Biochemist: A helical glutamate on the target sits ringed by hydrogen bonds from a nanobody loop. Which proteins are these?

The target, a MarR-family DNA-binding transcriptional regulator from Betaproteobacteria: MNFLPTLKNLVLTYQSFEQYSAPHIKSMGLTMTQFDVIATLGNQPPMTCKDLGDKTLVTKGTLTGVLERLHDKGIIHRSVNQADARSQMIGLTKKGQQLFEKVFPEHLQHLEKAFGQLSKQDLNELTNALQKLRAVFINQ

The starting nanobody: QVQLQESGGGLVQAGGSLRLSCAVSGIDSSTYFLYWYRQAPGKQRELVAIITVLGNTNYADSAKGRFTISRDNTKNTVYLQMDNLKPEDTAVYYCNAIRGYESYWGQGTQVTVSS

Structural biologist: That is the target's Glu101, numbering each chain sequentially, and the loop is the binder's CDR2. All structures and binding effects here are computed, not measured.

Biochemist: What about glutamate in place of the binder's Tyr32 and tyrosine in place of Arg99? They graze the target's Asn43 and Gln44, respectively.

Structural biologist: Predicted binding is sharply reduced. Glu32 still grazes Asn43, Tyr99 has no steady contact, and the nanobody shifts. Adding negative charge near an acidic site may hurt.

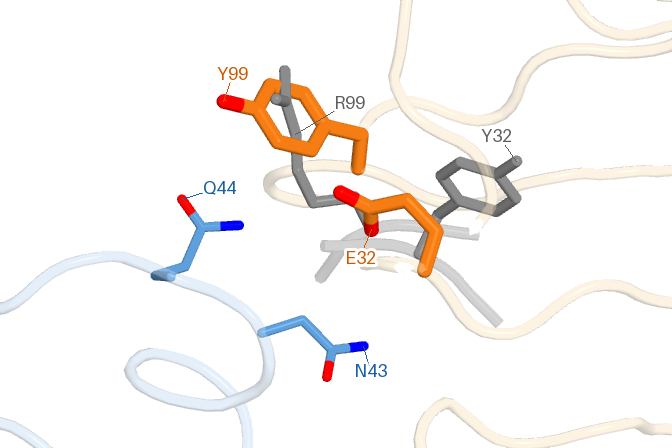
Glu32 and Tyr99 near the target's Asn43 and Gln44, with old side chains gray, new ones orange and target residues blue. The close-ups each come from a single predicted structure, whose polar contacts are dashed; a bond that most other predictions lack is treated as absent in the text.

Biochemist: Isoleucine in place of Thr31, which brushes the target's Asn43, and aspartate in place of Thr52, which hydrogen-bonds to Glu101?

Structural biologist: This variant is expected to be a much weaker binder, with no reliable placement. Aspartate would plausibly repel Glu101, though Ile31 may contribute.

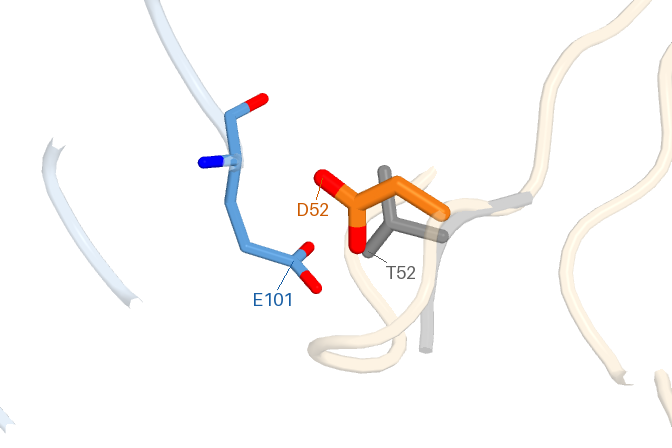
Asp52 by the target's Glu101, overlaid on the earlier pose.

Biochemist: Isoleucine in place of Leu54, and phenylalanine in place of Gly100? Leu54 lies against the target's Gln97, Gln98 and Glu101; Gly100 skims Ala39 and Phe104.

Structural biologist: The pair is predicted to diminish binding. Ile54 keeps the backbone hydrogen bond to Glu101 but loses both glutamines. The new ring reaches the target's Ala39 and Thr40, apparently without compensating.

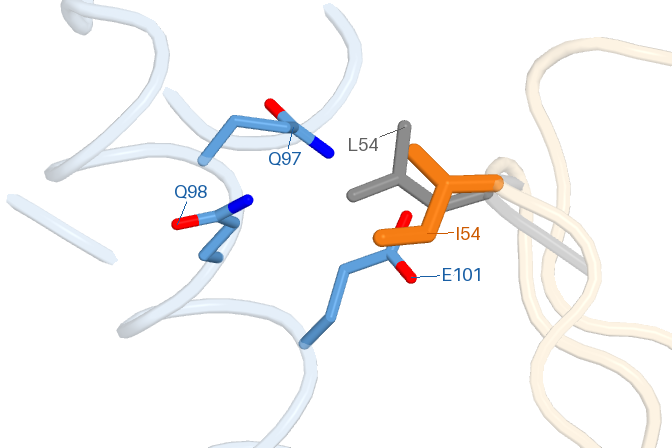
Ile54 with the target's Gln97, Gln98 and Glu101.

Biochemist: Phenylalanine in place of that same Leu54, with lysine in place of Ser30, which barely reaches the target's Asn43?

Structural biologist: Predicted binding is reduced. Phe54 holds Gln97 and Glu101 but loses Gln98, while Lys30 finds no lasting partner. Either edit could be responsible.

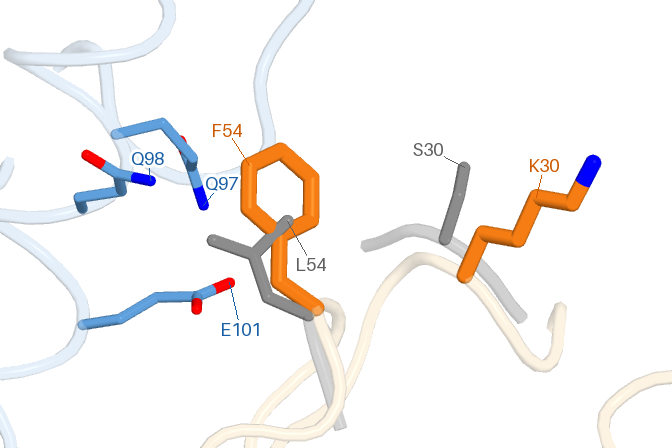
The Phe54 and Lys30 edits, with the target's Gln97, Gln98 and Glu101.

Biochemist: Leucine in place of Tyr32, at the edge by the target's Asn43, and glutamine in place of Asn56, which hydrogen-bonds to Glu101?

Structural biologist: Expect a far weaker binder from the prediction. Leu32 remains peripheral and Gln56 loses the hydrogen bond, perhaps because its amide extends too far. The binder's Tyr101 gains one to the target's Asp36.

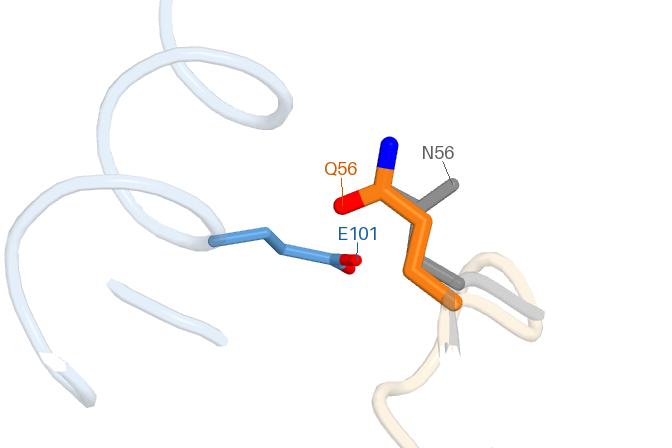
Gln56 near the target's Glu101.

Biochemist: Isoleucine in place of Val53, and glycine in place of Tyr101 in CDR3? Val53 meets the target's Asn43 and bonds to Glu101 through its backbone; Tyr101 rests on Leu57.

Structural biologist: Predicted binding is greatly reduced, and no dependable pose emerges. Isoleucine might crowd CDR2, or glycine might loosen CDR3 while giving up Leu57.

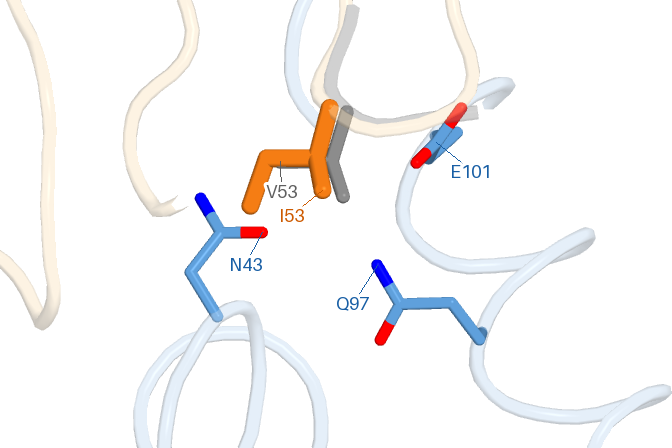
Ile53 with the target's Asn43, Gln97 and Glu101.

Biochemist: Glutamine in place of Tyr32, beside the target's Asn43, and phenylalanine again in place of Leu54, over Gln97, Gln98 and Glu101?

Structural biologist: This is expected to be a much weaker binder, without a trustworthy pose. Phe54 docks when paired with Lys30, so suspicion falls on position 32. All three variants replacing Tyr32 fare very poorly, hinting that it supports the loops, although each carries another edit.

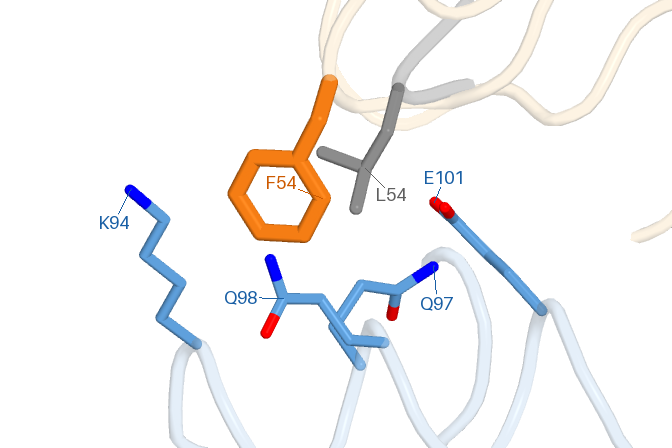
Phe54 with the target's Lys94, Gln97, Gln98 and Glu101.

Biochemist: Histidine in place of both Phe33 and Leu54? Phe33, in CDR1, nestles against the target's Phe100, Glu101, Phe104 and Pro105, with Leu54 along the same helix.

Structural biologist: These edits are predicted to diminish binding severely, leaving the docking uncertain. A smaller, polar ring probably suits that largely hydrophobic patch poorly, but His54 may share the blame.

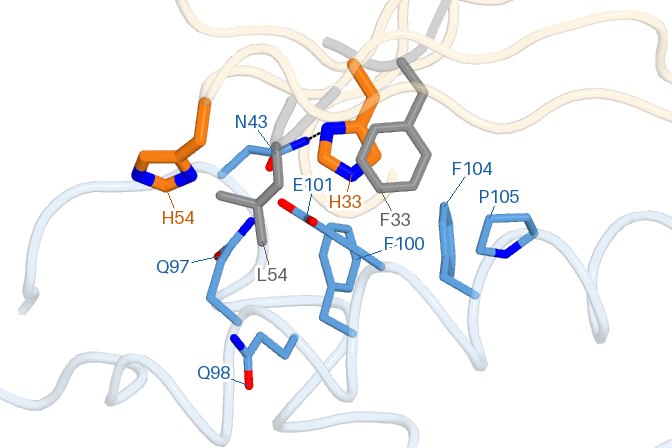
His33 and His54 with the target's Asn43, Gln97, Gln98, Phe100, Glu101, Phe104 and Pro105.

Biochemist: Isoleucine in place of Arg99, which skims the target's Gln44, and serine in place of Tyr101, which covers Leu57?

Structural biologist: Predicted binding is reduced. Neither newcomer holds a contact, and CDR2 loses the target's Asn43 and Gln97, despite gains elsewhere. Serine is probably too short to reach Leu57.

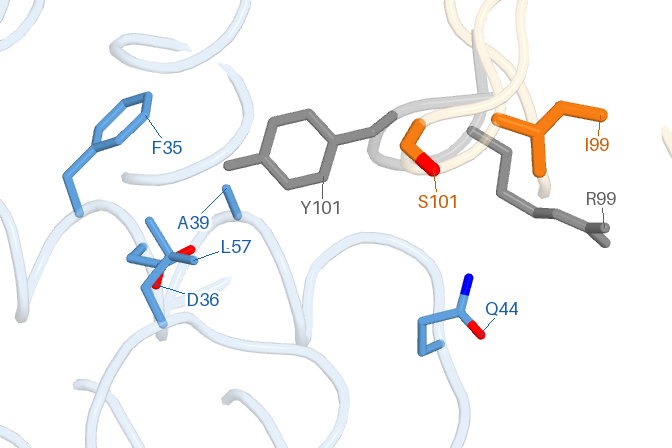
The Ser101 and Ile99 edits, with the target's Phe35, Asp36, Ala39, Gln44 and Leu57.

Biochemist: Leucine in place of Asn56, a hydrogen-bond partner of Glu101, and phenylalanine in place of Ile98, which lightly touches the target's Phe104 and Leu108?

Structural biologist: The variant is expected to be a weaker binder. Phe98 settles against Phe104, but leucine's side chain cannot hydrogen-bond to Glu101. The lost bond may outweigh the added packing.

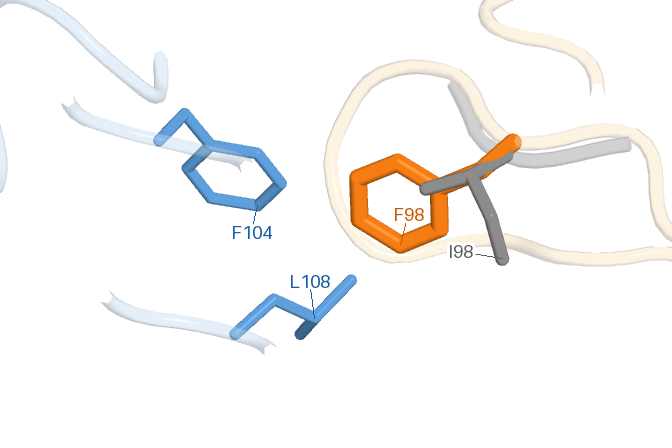
Phe98 with the target's Phe104 and Leu108.

Biochemist: Arginine in place of Leu54, next to the target's Glu101, and methionine in place of Ile98, near Phe104 and Leu108?

Structural biologist: Predicted binding is heavily reduced. Met98 engages both hydrophobic residues and bonds to Asn43 through its backbone, but the nanobody moves. Arg54 forms no salt bridge, and Thr52 and Val53 lose their bonds to Glu101, a likely source of the decline.

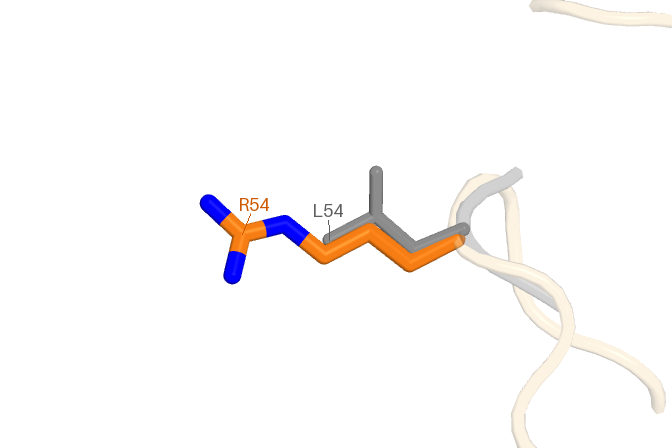
Arg54 with the old binder overlaid on the new pose, and no target residue close enough to draw.

Biochemist: Serine in place of Thr31, which brushes the target's Asn43, and phenylalanine in place of Tyr101, which rests on Leu57?

Structural biologist: Together they are predicted to boost binding, and this becomes the working design. Both retain their contacts, while the binder's Ile50, Ile98 and Arg99 now pack against Pro105, Leu108 and Asn43, respectively. A ring without the hydroxyl may suit this spot better, though Ser31 could matter too.

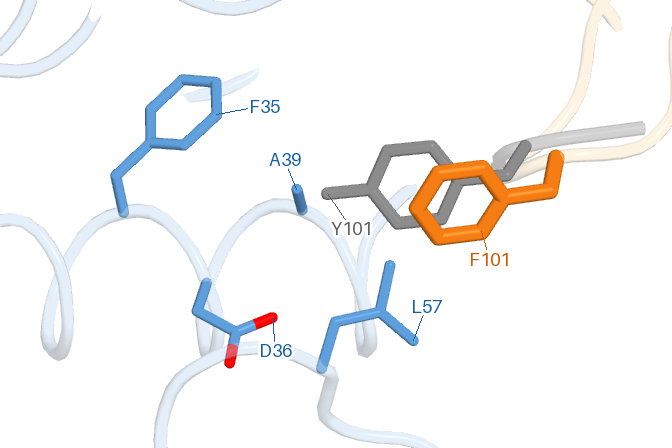
The binder's Phe101 with the target's Phe35, Asp36, Ala39 and Leu57.

Biochemist: From there, methionine in place of Ile50, on the target's Pro105, and glutamine in place of Phe101, on Leu57?

Structural biologist: Predicted binding is reduced relative to the working design. Met50 keeps Pro105, while Gln101 trades Leu57 for a hydrogen bond to the backbone of the target's Lys55. That exchange may not repay the lost hydrophobic contact.

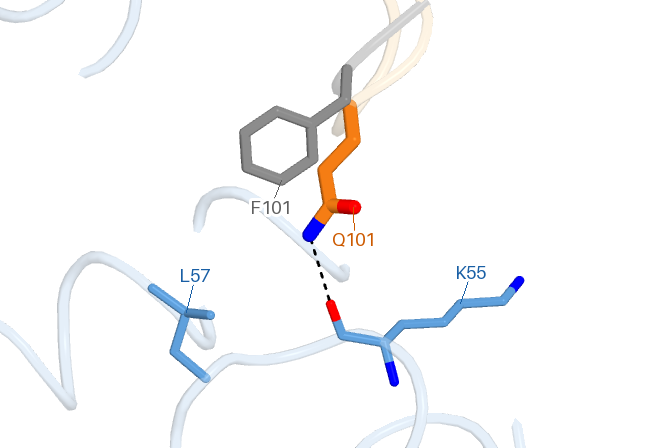
Gln101 with the target's Lys55 and Leu57.

Biochemist: Serine in place of Tyr35, which grazes the target's Pro105 and Leu108, and tyrosine in place of Leu54, on Gln97, Gln98 and Glu101?

Structural biologist: This variant is expected to be a stronger binder and becomes the working design, retaining Ser31 and Phe101. Tyr54 keeps Gln97 and Glu101, while Ser35 makes no steady contact. The pose shifts, and the binder's framework Gln44 gains the target's Lys113, Gly116 and Gln117. Phe54 has the same partners as Tyr54 in a variant predicted to be weaker, so removing bulk at 35 may help reseat the nanobody, but neither edit is isolated.

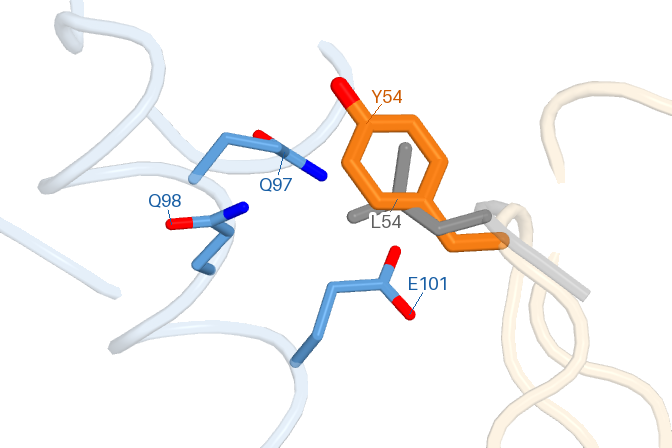
Tyr54 with the target's Gln97, Gln98 and Glu101.

Biochemist: Tryptophan in place of Phe33, on the patch around the target's Phe104, and phenylalanine in place of Tyr59, which just reaches Gln109?

Structural biologist: The pair is predicted to diminish binding drastically, with no convincing pose. Tryptophan may be too large there, though Tyr59's hydroxyl could also count.

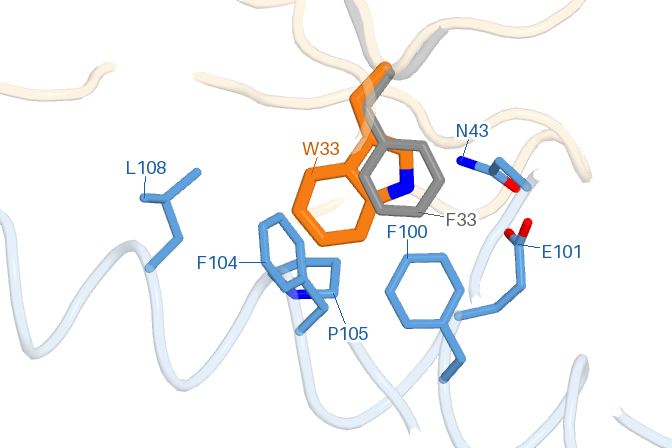
Trp33 overlaid on the earlier pose, with the target's Asn43, Phe100, Glu101, Phe104, Pro105 and Leu108.

Biochemist: Which design comes out best?

Structural biologist: The one carrying Ser31, Ser35, Tyr54 and Phe101. Its predicted binding is greatly improved over the start, with a confidently modelled interface.

Its sequence: QVQLQESGGGLVQAGGSLRLSCAVSGIDSSSYFLSWYRQAPGKQRELVAIITVYGNTNYADSAKGRFTISRDNTKNTVYLQMDNLKPEDTAVYYCNAIRGFESYWGQGTQVTVSS

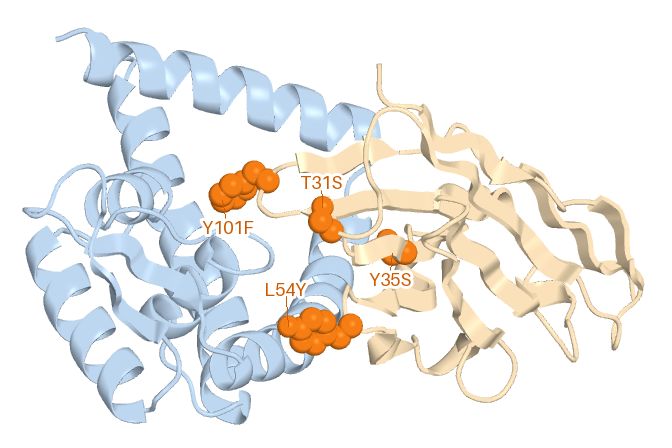
The final complex, with the target pale blue, the binder pale orange and changed side chains as orange spheres.

Biochemist: So what does this target want?

Structural biologist: The predictions favor short, neutral hydrogen-bond donors around the target's Glu101, supplied by Thr52 and Asn56 together with the backbone at Tyr54. The patch of Phe100, Phe104 and Pro105 suits hydrophobic side chains: the binder's Phe33, Ile50 and Ile98. Farther along, framework Tyr37 hydrogen-bonds to the target's Glu112, Arg45 forms a salt bridge with it, and Leu47 and Asn58 engage Gln109.

They also favor keeping Tyr32, Arg99 and a ring at binder position 101, although that ring is not among the final contacts. With the caveat that edits come in pairs, avoid charged residues at 52 and 54, resizing Phe33, and sacrificing hydrogen bonds to Glu101 for packing elsewhere.